# Fitting a minibinder to a fungal ketoreductase domain

The site on this ketoreductase (KR) domain-containing protein from Strophariaceae mixes greasy side chains with charges and backbone groups. A binder had to cover the nonpolar surface without stranding polar atoms that would otherwise bond to water. All structures and outcomes here came from prediction, with no affinity ever measured.

Target: MSSPSTVYLITGSNRGIGLGLVGYIAASRPNAFVYAGVRDPTKAVALEALSNVYPGRIAIVKCVSADAEGNALLAKKIQKRHGRVDTVIANAAVARVETTVLETPAKELEDHFTVNVLGTVVLFQALHSLLKASPAPRFIPVSTAAAPLAGPMTALPVRVAAYGASKAALNFITRKIHFEKEWLVAFPLAPGAVDTDAGWVIAQAAMANDTIGAFGAVLENFTVQTPDEAAKALVDLIDAATRKKEGGEFVDVDGSRIPW

Starting binder, 79 residues in three helices: GKTYEEKVEERLEELKAAIMEMLEYMAANGLTFEEFMKAALKEAAKGNFDAPPVKLFTKVLEAEFEYSALVTFGPDDDD

A model of the two together, with the target as the first chain:
Amino acid sequence: MSSPSTVYLITGSNRGIGLGLVGYIAASRPNAFVYAGVRDPTKAVALEALSNVYPGRIAIVKCVSADAEGNALLAKKIQKRHGRVDTVIANAAVARVETTVLETPAKELEDHFTVNVLGTVVLFQALHSLLKASPAPRFIPVSTAAAPLAGPMTALPVRVAAYGASKAALNFITRKIHFEKEWLVAFPLAPGAVDTDAGWVIAQAAMANDTIGAFGAVLENFTVQTPDEAAKALVDLIDAATRKKEGGEFVDVDGSRIPW
Amino acid sequence: GKTYEEKVEERLEELKAAIMEMLEYMAANGLTFEEFMKAALKEAAKGNFDAPPVKLFTKVLEAEFEYSALVTFGPDDDD
Repeated sequence: MSSPSTVYLITGSNRGIGLGLVGYIAASRPNAFVYAGVRDPTKAVALEALSNVYPGRIAIVKCVSADAEGNALLAKKIQKRHGRVDTVIANAAVARVETTVLETPAKELEDHFTVNVLGTVVLFQALHSLLKASPAPRFIPVSTAAAPLAGPMTALPVRVAAYGASKAALNFITRKIHFEKEWLVAFPLAPGAVDTDAGWVIAQAAMANDTIGAFGAVLENFTVQTPDEAAKALVDLIDAATRKKEGGEFVDVDGSRIPW
Repeated sequence: GKTYEEKVEERLEELKAAIMEMLEYMAANGLTFEEFMKAALKEAAKGNFDAPPVKLFTKVLEAEFEYSALVTFGPDDDD
């Protein structure tokens, strides 16, 4: 059997978009191998079921965010089995609301920064040599449209202080990696779980026609991505990404650029 | 307990309800979304966080975030 054409590592793979990413890659990239990183492989029921559908294509591996020793052990496993990693999607994160800056417990801030920021850095450090061994390496942290400093999330009393701050820090660090590693495609990518642009246009048209009762029908036509739909869009974008076009940019799932 | 799919549907319904409330306010006041957003940001800059456009826009943004976080990262358990 020939070696896989592409080796992926996806963290936070047990649920949400991470699980969707593993499933979509396995289904759509027949020569790909996926390391599915999870906190506890013994509890990864959905991912184990997925692995059974695609035998020999998925390795469920322990990958705890910010665990430098554990991440180094994972890197040794990948080194021994494949000698490289081509695409890393750093999706593991915590995201909790209902915290203002004034009221945020220090532990809450520490947790978000440890998992979302330090965790991404530690992962990159562990995988650096494996990425450098790839002919087309990509390191793509999952970020958020809530991160921009000049956006509405800071200007309004939206309770995302710890999360927003951690993802802004992640954006900065990812851009630093891009400039430090000219051989690497690295950029933060917002997953775009809700496409509200079409919804706003439709809502404004309904208001212009004075048909408030039609808003229910308008809302049913909102484009809302499931994890599987988001996963398809993300994988297609990441696989097509280049250093010239996407590297160092803050990219949305539709390929558009998000201001910092 | 609720399944992941049930939680996603619940968060989606909460988001839709928040958007509907905002749209009803906009219609009652003859505002486009751009005008509504500008009004919210203007009142927020004055510290008027109880002003209806601030409360309504904030509610939509928080609901959108909660839905997106659930879809992106899944329920908060053994990660």

## 1. M26→W and L61→M

Introducing M26→W and L61→M brought a decline in predicted binding. The binder's L61, in helix 3, had nestled against target P152, M153 and V158, whereas methionine kept only M153. In helix 1, the new tryptophan merely grazed the target. Poorer packing at 61 was a plausible cause.

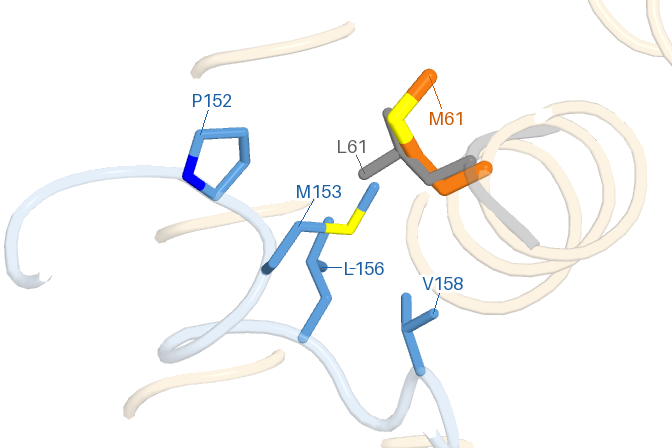
L61→M beside target P152, M153 and V158, with the old side chain gray, the new one orange and target residues blue. Each close-up shows one of several predicted models, with close polar atoms joined by dashes; some don't hold up in repeat predictions, and the text doesn't count them.

## 2. A27→K

For A27→K, the predicted outcome was essentially unchanged affinity. Alanine at this helix 1 position had no steady partner; lysine formed a salt bridge with target D210 and leaned on I212. Desolvating the charges may have cancelled the benefit, and the starting design remained the running best.

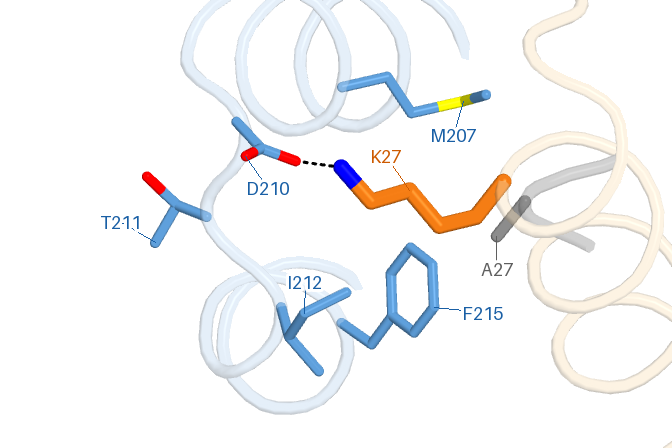
A27→K near target D210 and I212.

## 3. T32→V and L61→M

The modelled consequence of T32→V with L61→M was weakened binding. The loop valine only brushed target Q204, and methionine again let go of target P152 and V158. The repetition cast suspicion on M61, though neither mutant isolated it.

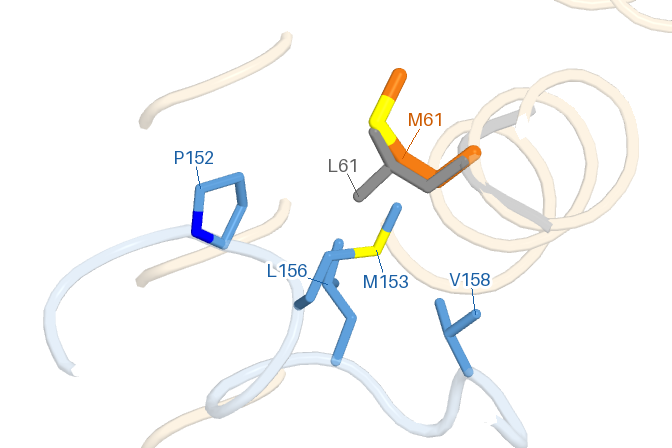
L61→M with target P152, M153, L156 and V158.

## 4. A40→V and L61→N

A40→V with L61→N was likely a large setback, and no reliable bound structure emerged. The binder's A40, in helix 2, had just reached target L156. Valine may have crowded that spot, or asparagine's polar amide may have suited leucine's greasy niche poorly.

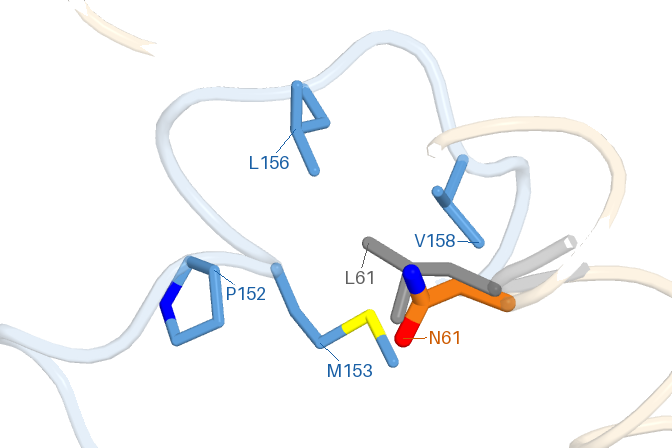
L61→N and target P152, M153 and V158.

## 5. V71→W and G74→S

With V71→W and G74→S included, the binder was expected to track the running best closely. Tryptophan, in helix 3, kept the backbone hydrogen bond to target I17 and spread across P191, T226 and A230, while the loop serine bonded to A93's backbone. However, the binder's T72 lost its hold on target I17 and P191, suggesting an even trade. Neither change was kept.

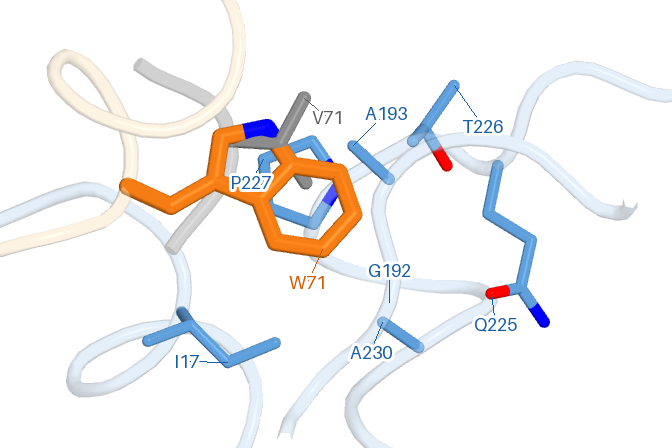
V71→W among target I17, A193, T226, P227 and A230.

## 6. E62→D and Y67→Q

Taken together, E62→D and Y67→Q appeared to disfavor binding in the model. Both lay in helix 3. The shorter aspartate preserved the salt bridge and hydrogen bond to target R159 but no longer packed against it, and glutamine held target V224 while losing V194. Retaining the charge pair was apparently not enough.

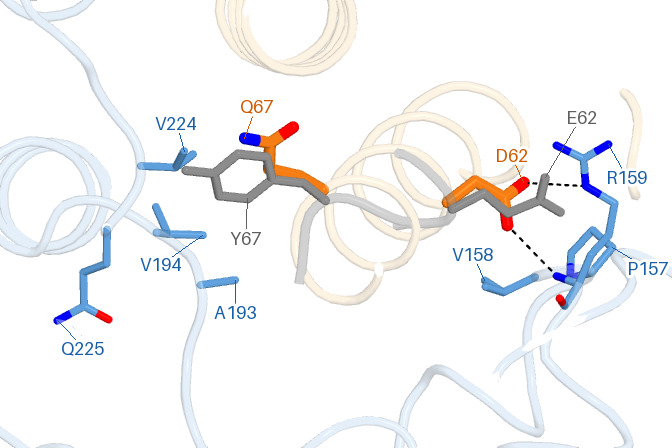
E62→D and Y67→Q near target V158, R159, V194 and V224.

## 7. F57→Y

Introducing F57→Y improved predicted binding, making this mutant the running best. Either ring rested on target L156 from helix 3, and the added hydroxyl found no hydrogen-bond partner on the target. The binder's L23 gained contact with target W200, but the contacts offered no clear explanation.

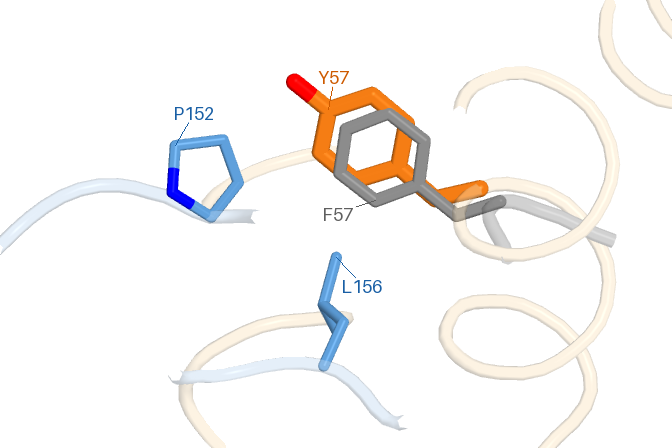
F57→Y beside target P152 and L156.

## 8. E62→G and E64→K

For E62→G with E64→K, the prediction was a loss of affinity. Glycine surrendered the binder's salt bridge and hydrogen bond to target R159, and may have loosened helix 3. Lysine exchanged E64's contacts with target V194 and T196 for a hydrogen bond to N221's backbone. Either change could have been responsible.

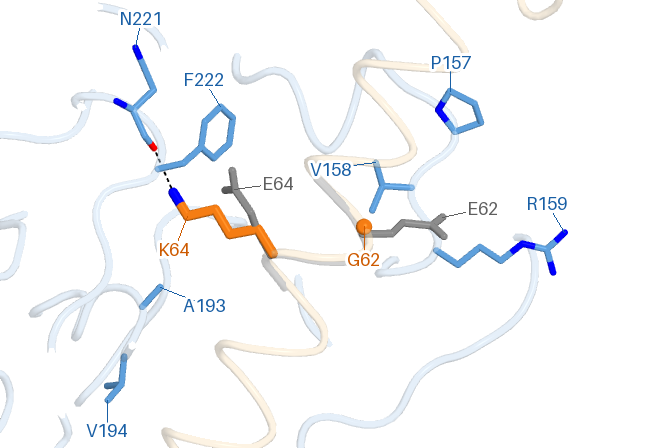
E62→G and E64→K with target V158, R159, V194 and N221.

## 9. L61→F

The computed consequence of L61→F was greatly weakened binding. The ring touched target M153, V158 and V160 but left P152, while the binder's helix 1 lost contacts with target V194, W200 and L219. The extra bulk may have shifted the whole binder. Hydrophobicity alone seemed insufficient here; shape mattered too.

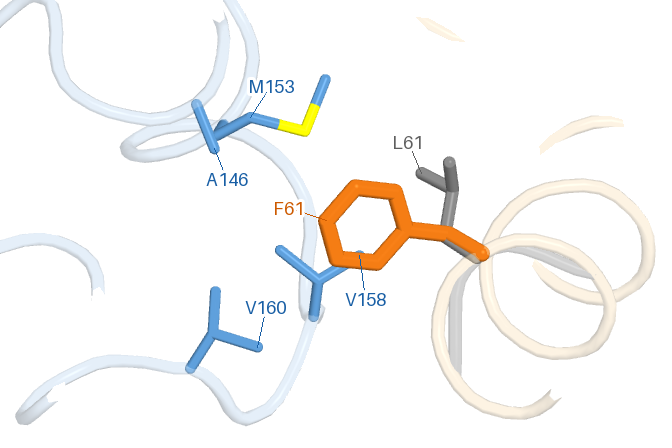
L61→F near target M153, V158 and V160, with the old binder laid onto the new pose.

## 10. T58→W and L61→F

T58→W with L61→F was likely a severe setback, leaving the binder's placement uncertain. Its small T58, in helix 3, had fitted against target P157 and V158, where tryptophan may have lacked room. Since F61 had already fared badly alone, tryptophan's share was unknown.

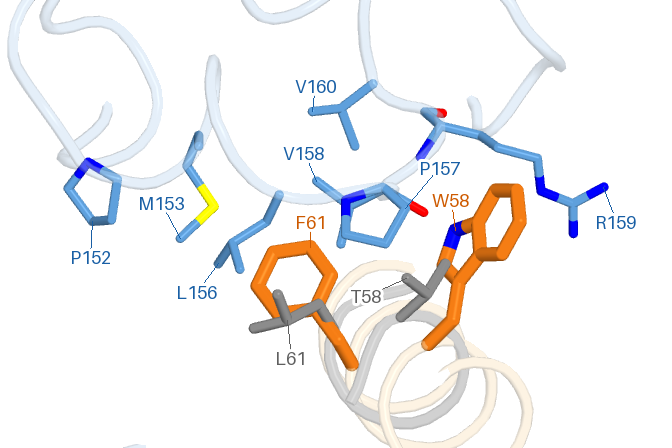
T58→W and L61→F by target P152, M153, P157 and V158.

## 11. E66→Q and P75→D

With E66→Q and P75→D, the binder was expected to outbind the running best, and both were carried forward. In helix 3, glutamine settled against target V97, where glutamate had lacked a steady contact. In the tail, aspartate turned proline's packing on target R15 into a salt bridge. Removing a charge beside valine and adding one beside arginine both made chemical sense.

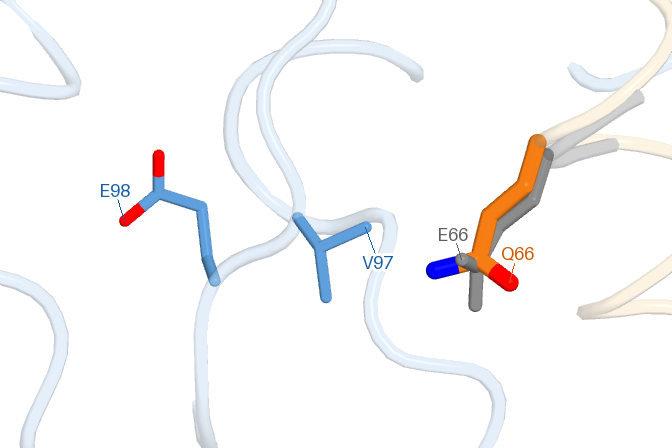
E66→Q near target V97 and E98.

## 12. L15→F, M26→V and F33→R

Together, L15→F, M26→V and F33→R appeared to favor binding in the model, giving a new running best. In helix 1, phenylalanine covered target V194, F222 and T223, where leucine had only skimmed V194, and valine added target W200 to methionine's M207 contact. In helix 2, arginine kept the contact with W200 and paired with target D197, a job suited to its long stem and charged tip. The credit could not be divided.

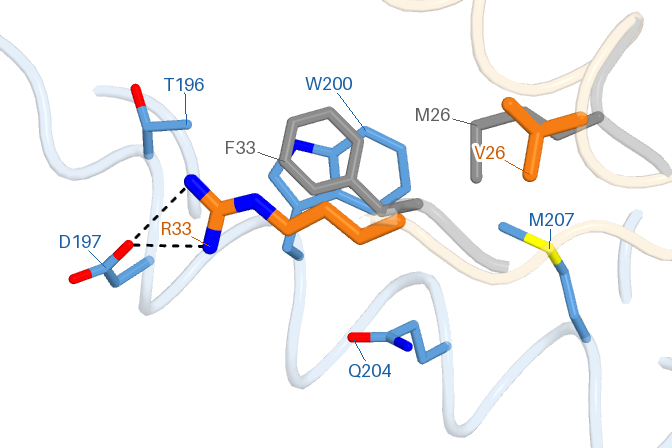
F33→R and M26→V around target D197, W200 and M207.

## 13. F65→Y and D79→N

Introducing F65→Y and D79→N improved predicted binding, and this mutant became the running best. Tyrosine, in helix 3, kept the ring's contacts with target V158, R159, V160 and Y163, added M153 and hydrogen-bonded to R159's backbone. The terminal asparagine's backbone bonded to target R39, where aspartate had only packed. Either new bond may have helped, although the binder's D75 lost its salt bridge.

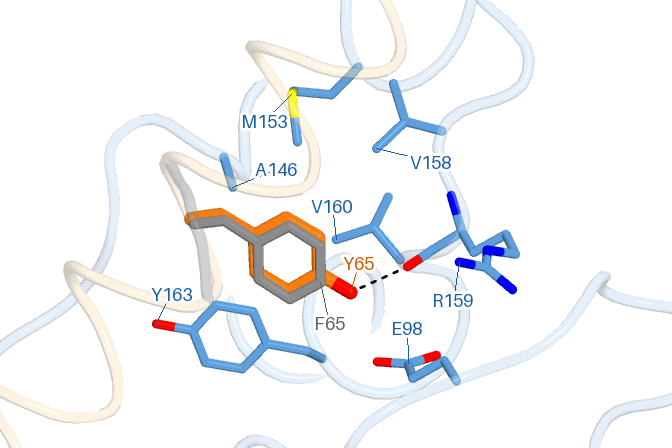
F65→Y among target M153, V158, R159, V160 and Y163.

## 14. R33→K, E62→D and Y67→E

For R33→K, E62→D and Y67→E, a large loss of affinity was predicted. Lysine preserved arginine's contacts with target D197 and W200. Aspartate, however, scarcely reached target V158 and R159, and glutamate gave up tyrosine's packing on target V194 and T223. The helix 3 changes were therefore the likelier causes.

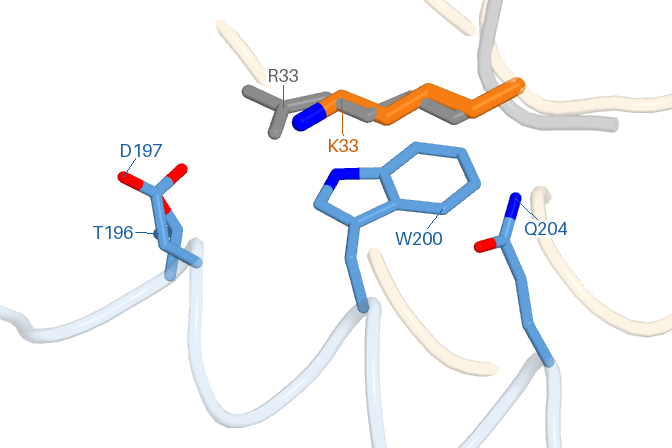
R33→K beside target D197 and W200.

## 15. F73→L

The modelled consequence of F73→L was weakened binding. At the end of helix 3, phenylalanine had reached target N91, A93, V142, Y163 and K167. Leucine kept only A93 of these, settling beside V94 and A95 instead. The pocket seemed to need the longer, flat ring.

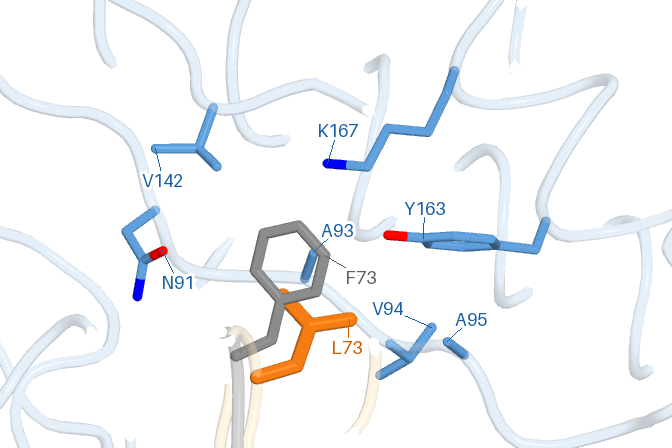
F73→L among target N91, A93, A95, V142, Y163 and K167.

## 16. E24→V, A40→Y and T58→F

E24→V, A40→Y and T58→F were likely a major setback, with no dependable complex predicted. The binder's E24, in helix 1, had hardly met target F215. The other changes put rings where small residues had faced target L156, P157 and V158, so crowding was a reasonable guess.

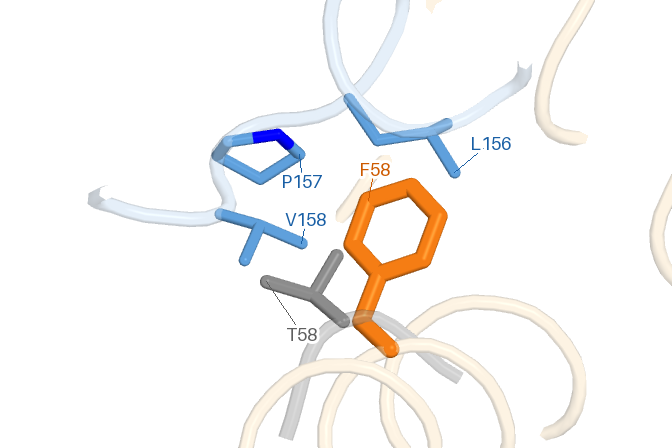
T58→F by target L156, P157 and V158.

## 17. A27→M, T72→F and D78→Q

With A27→M, T72→F and D78→Q, the binder was expected to fall far below the running best. Methionine added target I212 to alanine's M207 contact. Phenylalanine, in helix 3, spread over target I17, G192, A193 and A230 but lost threonine's backbone bond to N91. In the tail, neutral glutamine forfeited the salt bridge with target R15. The added packing apparently did not offset the losses.

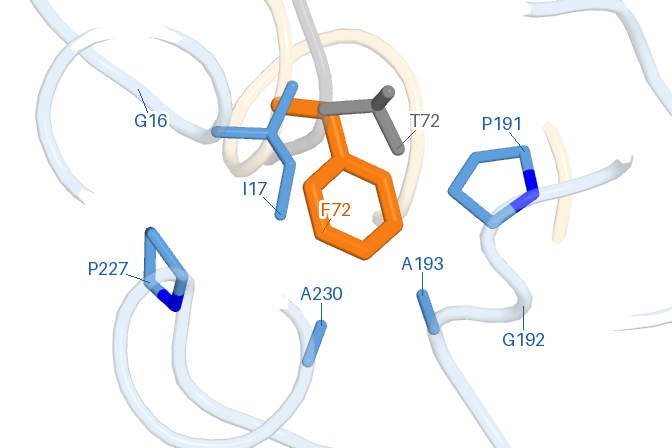
T72→F near target I17, P191, G192, A193 and A230.

## 18. T58→D and Y67→N

Taken together, T58→D and Y67→N appeared to disfavor binding strongly in the model, which found no convincing pose. Aspartate may have been costly to bury against target P157 and V158, and asparagine lacked the ring that had covered target V194 and T223.

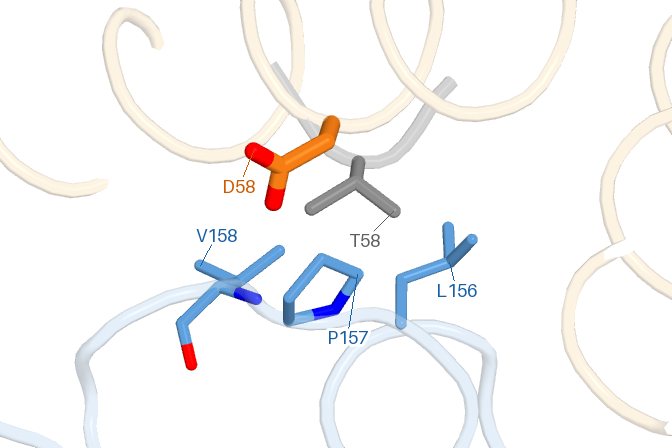
T58→D beside target L156, P157 and V158.

## What the predictions favor

The overall best was mutant 13, carrying L15→F, M26→V, F33→R, F57→Y, F65→Y, E66→Q, P75→D and D79→N. Its interface was confidently modelled, and its predicted binding far surpassed the starting design's.

Final binder: GKTYEEKVEERLEEFKAAIMEMLEYVAANGLTREEFMKAALKEAAKGNFDAPPVKLYTKVLEAEYQYSALVTFGDDDDN

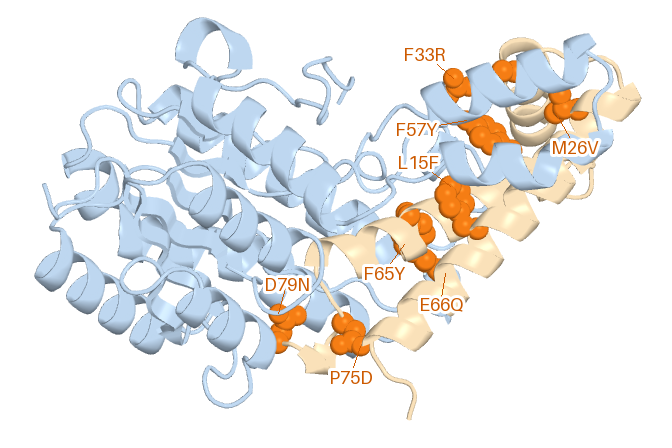
The final complex, target pale blue and binder pale orange, with side chains that differ from the start as orange spheres.

The predictions favored close-fitting side chains along the target's P152–V160 stretch: tyrosine at binder position 57, small threonine at 58, leucine at 61, full-length glutamate at 62 for target R159, and tyrosine at 65. They also favored phenylalanine at 73, beside target Y163 and K167, and rings at 15 and 67 over target V194 and T223.

The binder's I19, L23 and V26 supplied nonpolar cover for target W200, M207, F215 and L219, while its R33 and D78 complemented target D197 and R15. Only the preferences at 57, 61 and 73 rested on single changes.

The predictions argued against swapping L61 for a ring or F73 for leucine. More tentatively, they argued against bulk at 40, bulk or charge at 58, shortening E62 and removing the ring at 67. Extra contacts alone did not reliably improve predicted binding.